The target is a beta-lactamase hydrolase-like protein phosphatase-like domain-containing protein from Glaciecola.

Target sequence: MSNDSVNSQAVKIAKITSQFSVSGEITESDISKLMEQGIDTIINVRPDNECENQISDQQWQALAHKYRLNYLYVPVKPCQYAEEDVAKFRAALALSAGGVHGFCRTGTRAAHLWALANKDKLSFTDMQGALKSKGYDLDNIAAMFEGGQ

Starting nanobody binder, numbered sequentially: QVQLVESGGGLVQAGGSLRLSCAVSGRYFHYLPFGWFRQAPGKEREFVAGITNNGARTYVADSAKGRFTISRDNAKNSVYLQMDSLKPEDTALYYCAASLFSFIYGLTDPSFYQYWGQGTQVTVSS

In silico complex, binder last:
């Protein structure tokens, strides 16, 4: 039985590397799709209560438990990334056995945190290229990479 | 990666105390929740105590409530289990474990912990 005509929720998952992807907000129906792609870790960087009917951090913890996923909550406002937030993101990237998926409203904050988490390992130019190929960029936080790129 | 090394086990008389330590390698200690588990011969590994990544919440199994206290020291990258009023039934191999998940669900389930130490033996004599 084909359900192609009834698929009304198409989250756009942007694969940035073989181990990391980003998207806008996801729902429970997206989890199986992410797991089929090898994702075992979800990072929610969208603060609770940014919009009505948003799945809260507490609700995501229950979903992650149900599907046996690693789940981290790293709430950030756009372009306001403390070192603690970057370090949590870096830890998830380094410690996860499978793929890591980050989400917020559009994916931009997750993409920014990924780049900041890797700034000692990857050049700004390489990260910017990978992100721009998928519709994201580092333009609004470029100053955070000054001093060596 | 993350490596965990337990120490502080040994032989102690019933009613005595021990303090277990878990030294954690790597720069990610501050961001990980931890649990202590134990396994007696012929039994399954059971949860003893857990602590959130920021240390704000701790959880202790009913069998150890009031007697055991979990704590963490981020400056020393260490997790501790203070065990008071020890009983012979506390005799077990004690493991420190770390997880990536947020610490509301799955805290007592060993399958939600990705990193484990080798264990330290605690033996309580009557």
């Amino acid at each position: 039985m084909s359900n192609d005509s009834v698929n009304s929720q198409a989250v756009k998952i942007a694969k940035i590397t073989s181990q990391f992807s980003v998207s806008g907000e996801i729902t429970e129906s997206d989890i199986s799709k992410l797991m089929e792609q090898g994702i075992d870790t979800i990072i929610n960087v969208r603060p609770d209560n940014e919009c009505e009917n948003q799945i809260s951090d507490q609700q995501w913890q229950a979903l992650a438990h149900k599907y046996r996923l690693n789940y981290l909550y790293v709430p950030v406002k756009p372009c306001q990334y403390a070192e603690e937030d970057v370090a949590k993101f870096r830890a998830a990237l380094a410690l996860s056995a499978g793929g890591v998926h980050g989400f917020c409203r559009t994916g931009t904050r997750a993409a920014h945190l990924w780049a900041l988490a890797n700034k000692d390992k990857l050049s700004f130019t390489d990260m910017q290229g990978a992100l721009k190929s998928k519709g994201y960029d580092l333009d609004n936080i470029a100053a955070m990479f000054e001093g060596g790129q | 990666q993350v490596q965990l090394v337990e120490s502080g086990g040994g032989l102690v008389q019933a009613g005595g105390s021990l303090r277990l330590s878990c030294a954690v390698s790597g720069r990610y200690f501050h961001y990980l929740p931890f649990g202590w588990f134990r396994q007696a011969p012929g039994k399954e590994r059971e949860f003893v105590a857990g602590i959130t990544n920021n240390g704000a919440r701790t959880y202790v199994a009913d069998s150890a409530k009031g007697r055991f206290t979990i704590s963490r020291d981020n400056a020393k990258n260490s997790v501790y289990l203070q065990m008071d009023s020890l009983k012979p039934e506390d005799t077990a191999l004690y493991y420190c474990a770390a997880s990536l998940f947020s610490f509301i669900y799955g805290l007592t389930d060993p399958s939600f912990y990705q990193y484990w130490g080798q264990g330290t033996q605690v033996t309580v004599s009557s």

All structures and binding outcomes here are computed predictions, not measurements.

## Step 1

Q: The starting binder has no reliable pose to read contacts from. Would you keep or drop its Arg27→Tyr + Tyr105→Met + Phe112→Trp variant?

A: Drop it; predicted binding suffers. The pose stays uncertain, leaving no contacts to explain why.

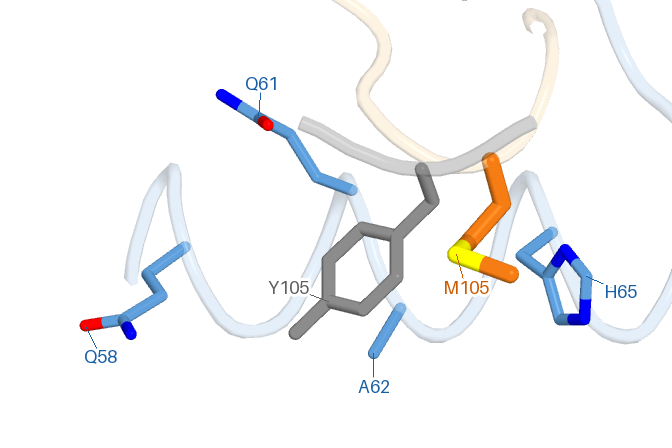
Tyr105→Met near target Gln61, Ala62 and His65, with the old side chain gray, the new one orange and target residues blue. Only one of the repeated predictions is pictured each time, with dashes for its possible hydrogen bonds; only those that persist from model to model count as bonds in the text.

## Step 2

Q: What's the verdict on Tyr31→Phe in CDR1, whose contacts are unknown?

A: Neutral. Predicted binding is essentially unchanged, and removing the hydroxyl does not settle the pose.

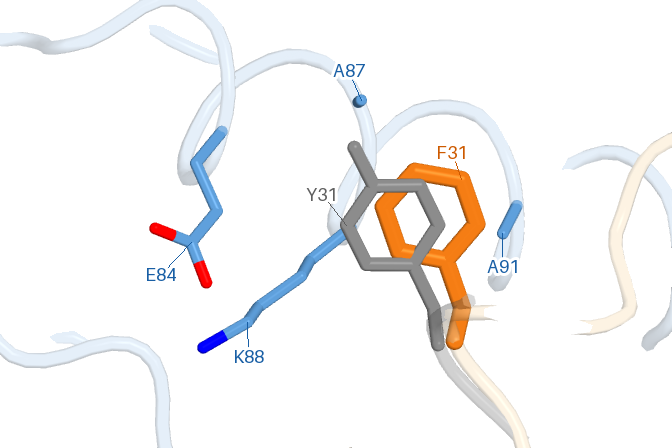
Tyr31→Phe near target Glu84, Ala87, Lys88 and Ala91.

## Step 3

Q: Does Leu32→Ile + Leu100→Phe + Gly106→Tyr, at positions without established contacts, make the association less stable?

A: No, predicted stability is about the same. The binder still lacks a convincing placement, so the starting design remains the current lead.

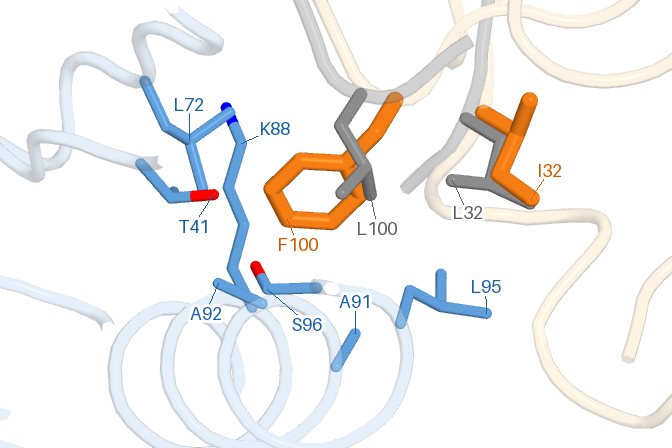
Leu100→Phe and Leu32→Ile near target Leu72, Ala92 and Leu95.

## Step 4

Q: Imagine the still unplaced binder with Tyr31→Phe + Ser102→Thr + Pro110→Lys. How would its affinity compare?

A: Higher, by prediction, and it becomes the current lead. A pose emerges with Phe31 against target Ala87, Lys88 and Ala91, a helical patch suited to a nonpolar ring. Thr102 and Lys110 make no consistent contact. Phe31 alone changed little, so the other mutations probably contribute.

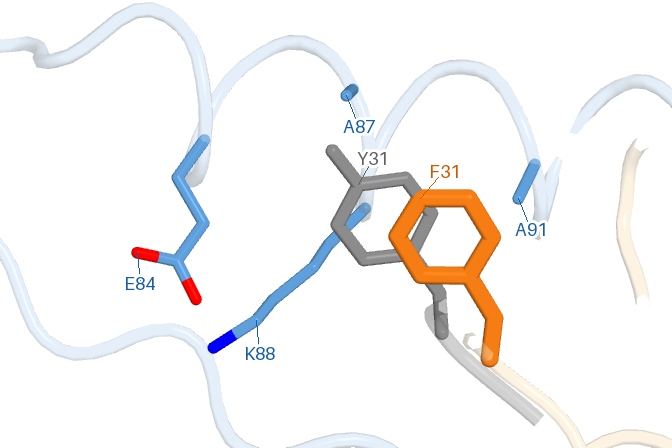
Tyr31→Phe beside target Ala87, Lys88 and Ala91.

## Step 5

Q: The binder's CDR3 Phe103 rests against target Gln61. Would you keep or drop Phe103→Gly?

A: Keep it; predicted binding improves. Gly103 only grazes Gln61, but binder Phe101 gains contact with target Gln61 and Ala64, and binder Leu32 with target Leu95. Less bulk or more flexibility may let the loops settle closer.

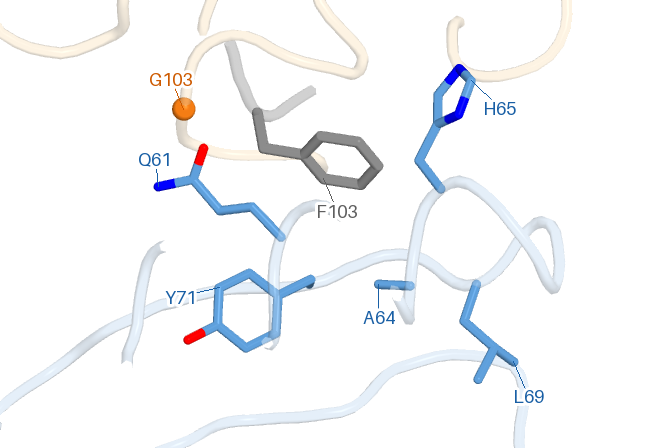
Phe103→Gly near target Gln61, Ala64 and His65.

## Step 6

Q: Binder Leu32 touches target Leu95; Leu100 meets target Asn70, Leu95 and Ser96; Phe101 covers target Gln61, Ala64, His65, Asn70 and Tyr71. What's the verdict on Leu32→Ile + Leu100→Tyr + Phe101→Leu?

A: Unfavourable, with much weaker predicted binding. The reliable pose disappears. Reshaping three packing residues together may spoil the fit, though none can be singled out.

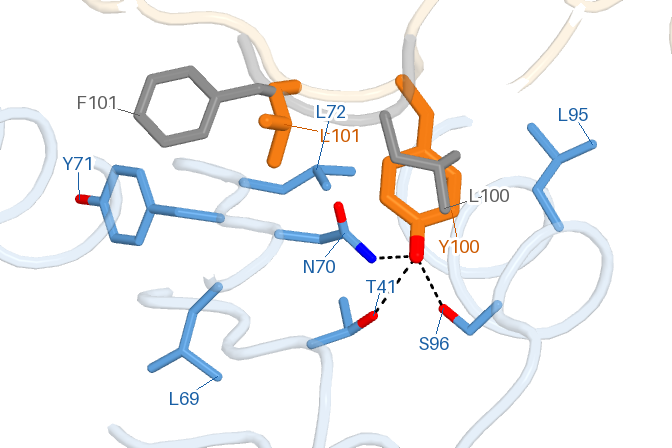
Leu100→Tyr and Phe101→Leu near target Asn70, Tyr71 and Leu95.

## Step 7

Q: Besides Phe101's broad contact, binder Thr102 hydrogen-bonds to the backbone of target Tyr71 and Tyr73 and touches Leu72, while Ile104's backbone bonds to target Gln61. Does Phe101→Gly + Thr102→Ser + Ile104→Leu make the association less stable?

A: Yes, it is predicted to be less stable. Leu104 retains its bond, but Gly101 barely reaches target Tyr71, and Ser102 holds only its Tyr71 bonds. Packing on target Leu95 and His65 also thins. Trimming both side chains plausibly loosens CDR3 along the target strand.

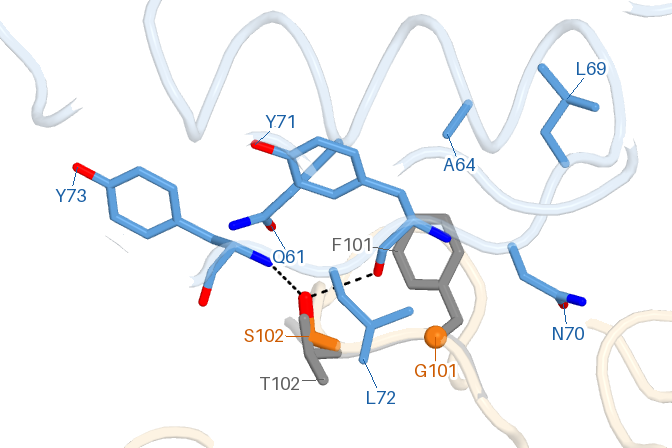
Thr102→Ser and Phe101→Gly near target Tyr71, Leu72 and Tyr73.

## Step 8

Q: Binder Phe112, in CDR3, lies against target His65, Arg68 and Leu69. How would a version differing only by Phe112→Leu compare in affinity?

A: Its predicted affinity is comparable, and the current lead stands. Leu112 keeps only the Arg68 contact. Binder Thr102 gains packing on target Tyr73, while Ile104 loses its bond to target Gln61. The ring appears dispensable.

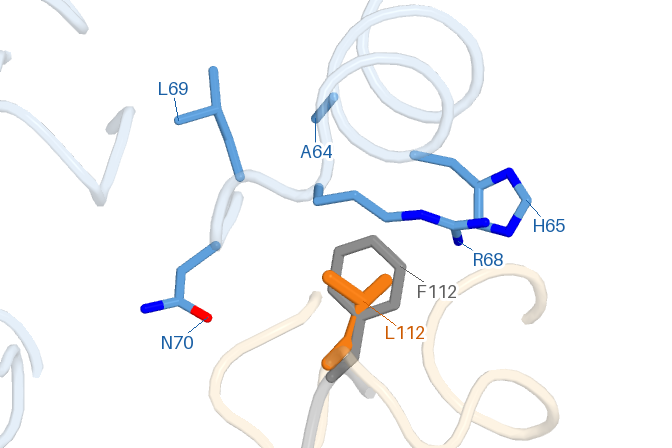
Phe112→Leu near target His65, Arg68 and Leu69.

## Step 9

Q: Binder His30, in CDR1, has no regular partner, while Phe101 and Phe112 both lean on the target around His65. Would you keep or drop His30→Lys + Phe101→Thr + Phe112→Ile?

A: Keep it; modelled binding improves. Lys30 forms a salt bridge with target Glu84, Thr101 hydrogen-bonds to target Tyr71's backbone, and Ile112 just brushes target His65. The new polar pairings may outweigh the lost ring packing and the lapsed contacts of binder Leu32 and Ile104.

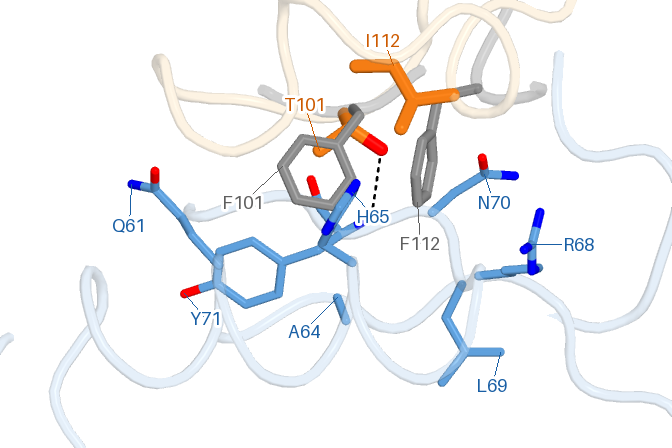
Phe101→Thr and Phe112→Ile near target His65, Arg68 and Tyr71.

## Step 10

Q: Binder Pro33 has no lasting contact, CDR2 Asn53 skims target Lys88, and Ile104 skims target Gln61. What's the verdict on Pro33→Ser + Asn53→Ser + Ile104→Leu?

A: Favourable: predicted binding improves, and all three carry forward. Neither serine engages the target, Leu104 stays marginal, and binder Leu100 leaves target Ser96. These contacts do not explain the gain.

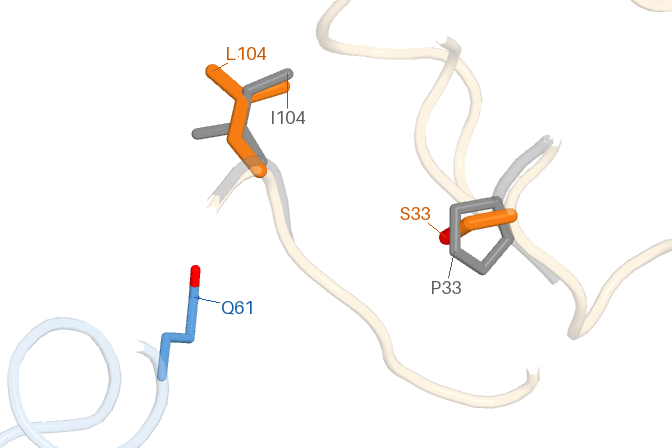
Ile104→Leu and Pro33→Ser, with target Gln61.

## Step 11

Q: Binder Thr52 and Gly55 in CDR2 and Leu107 in CDR3 have no steady hold on the target. Does Thr52→Ser + Gly55→Arg + Leu107→Ala make the association less stable?

A: No, the modelled association becomes more stable, making this the current lead. The new residues also lack steady contacts, but Thr101's bond to target Tyr71 shows up anew, suggesting an indirect effect on loop shape.

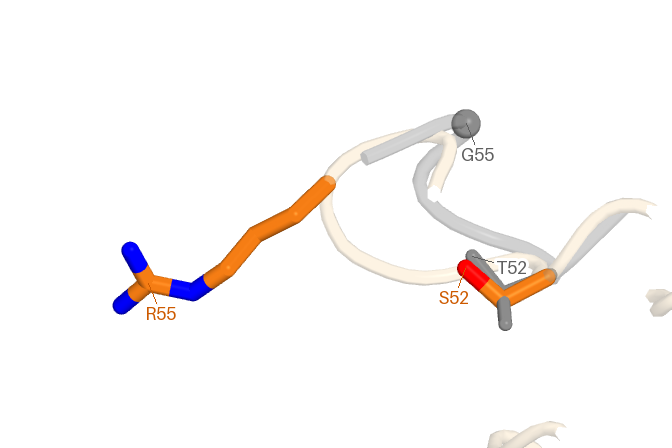
Thr52→Ser and Gly55→Arg, with no target residue close enough to draw.

## Step 12

Q: Binder Arg27 sits near the like-charged target Arg90, Leu32 grazes target Leu95, and Leu100 nestles among target Asn70, Leu72, Ala92 and Leu95. How would affinity compare with Arg27→Trp + Leu32→Val + Leu100→Pro?

A: It is predicted to be far lower. Trp27 packs against target Arg90 and Ala91, and Val32 stays peripheral. Pro100 loses Leu72 and Ala92, while binder Val2 and Thr101 lose their target contacts. Short, rigid proline probably underfills this hydrophobic patch and distorts CDR3, outweighing any relief of charge repulsion.

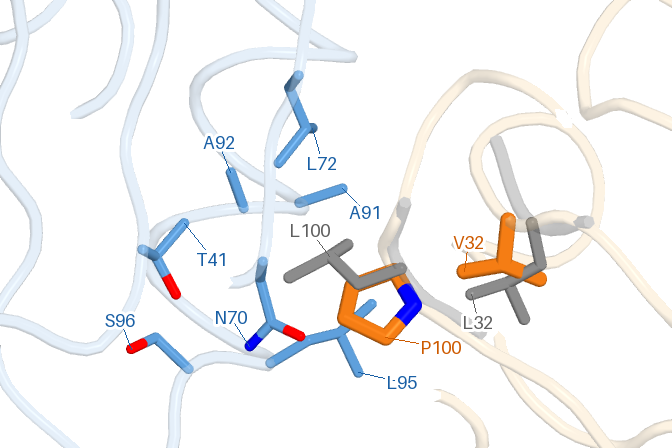
Leu100→Pro and Leu32→Val near target Leu72, Ala92 and Leu95.

## Step 13

Q: Binder Gly106 and Ile112 lightly touch target His65; Asp109 hydrogen-bonds to it and forms a salt bridge with target Arg68. Would you keep or drop Gly106→Leu + Asp109→Asn + Ile112→Phe?

A: Drop it; predicted binding suffers badly. Leu106 packs on His65, Phe112 on Arg68, and binder Tyr115 bonds to target Leu95's backbone. However, Asn109 loses both polar links, and Thr101's bond goes too. Earlier leads accommodated Phe112, so the missing negative charge is a likelier culprit, though Leu106 may contribute.

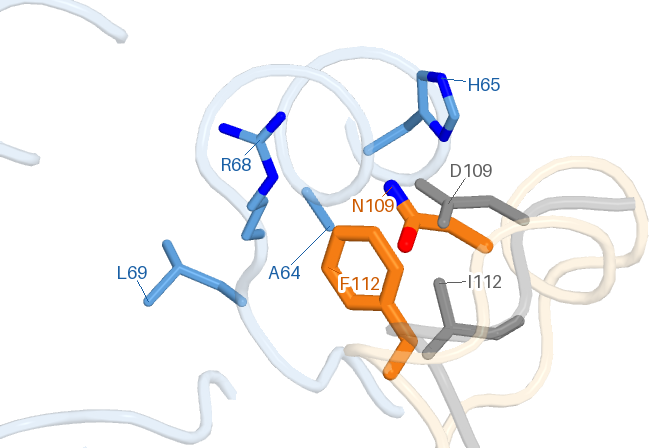
Ile112→Phe and Asp109→Asn near target His65 and Arg68.

## Step 14

Q: Binder Tyr28 lies on target Ala91, Ala94 and Leu95, Leu100 fills the neighbouring hydrophobic patch, and Tyr115 brushes target Leu95. What's the verdict on Tyr28→Phe + Leu100→Phe + Tyr115→Arg?

A: Unfavourable, with far weaker predicted binding despite added contacts. Phe100 also reaches target Thr41 and Ser96, Arg115 bonds to Leu95's backbone, and Phe28 trades Leu95 for target Arg90. Binder Phe31 loses target Ala91, and Thr101 loses its bond. The larger residue at 100 may displace the loops, but the contacts give no clear cause.

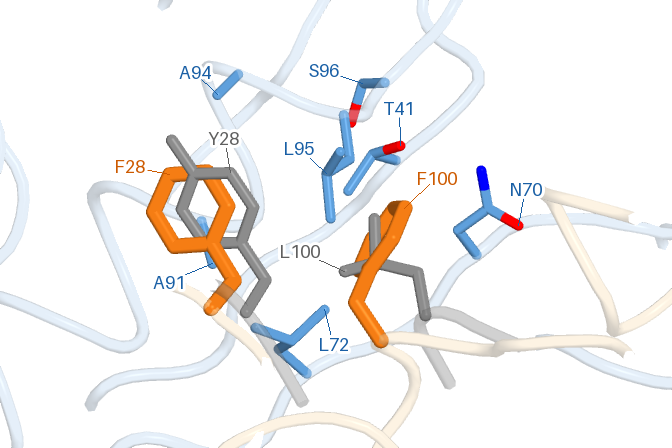
Leu100→Phe and Tyr28→Phe near target Leu72, Ala91 and Leu95.

## Step 15

Q: Binder Tyr28 and Phe31 cover the target helix between Glu84 and Leu95, while Thr102 pairs backbones with target Tyr71 and touches Leu72. Does Tyr28→Glu + Phe31→Tyr + Thr102→Ile make the association less stable?

A: Yes, much less stable in the prediction. Tyr31 preserves the ring's contacts, but Glu28 loses target Ala94 and puts a charge on a nonpolar surface. Ile102 touches target Leu72 and Lys88, yet both it and Thr101 lose their Tyr71 bonds. The misplaced charge and lost strand pairing are plausible causes.

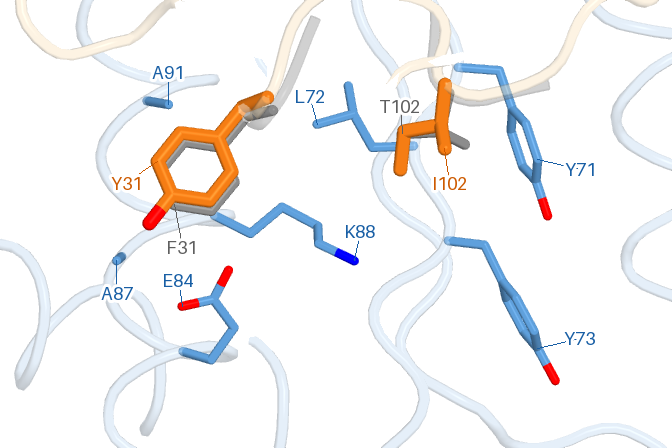
Phe31→Tyr and Thr102→Ile near target Tyr71, Leu72 and Lys88.

## What this target wants

The best design comes from step 11 and combines the mutations of steps 4, 5, 9, 10 and 11. Its interface is confidently modelled, and its predicted binding is far better than the start's.

Final sequence: QVQLVESGGGLVQAGGSLRLSCAVSGRYFKFLSFGWFRQAPGKEREFVAGISSNRARTYVADSAKGRFTISRDNAKNSVYLQMDSLKPEDTALYYCAASLTTGLYGATDKSIYQYWGQGTQVTVSS

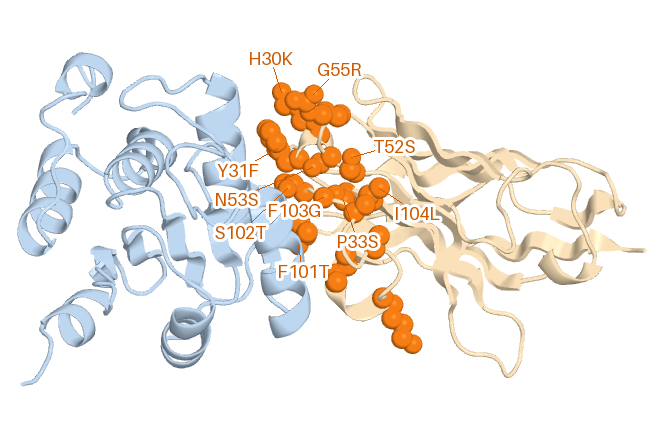
The final complex, with the target pale blue, the binder pale orange and side chains that differ from the start as orange spheres.

The predictions favour nonpolar cover for the target helix from Ala87 to Leu95, supplied by the binder's rings at 28 and 31 and framework Val2. Binder Leu100 bridges that helix and target Leu72. Along the target strand they favour hydrogen bonding: binder Thr101 and Thr102 to Tyr71's backbone, and Gln114 to Asn70. On the other helix, binder Tyr105 packs against target Gln61, Ala62 and His65, while the acidic Asp109 holds target His65 and Arg68. Glycine beats phenylalanine at binder 103, and 112 needs no ring.

They disfavour variants that put proline or an aromatic at binder 100 once a pose exists, charge 28, neutralise 109 or disturb the pairing at 101 and 102. Those warnings come from combined mutations, so individual blame remains an inference.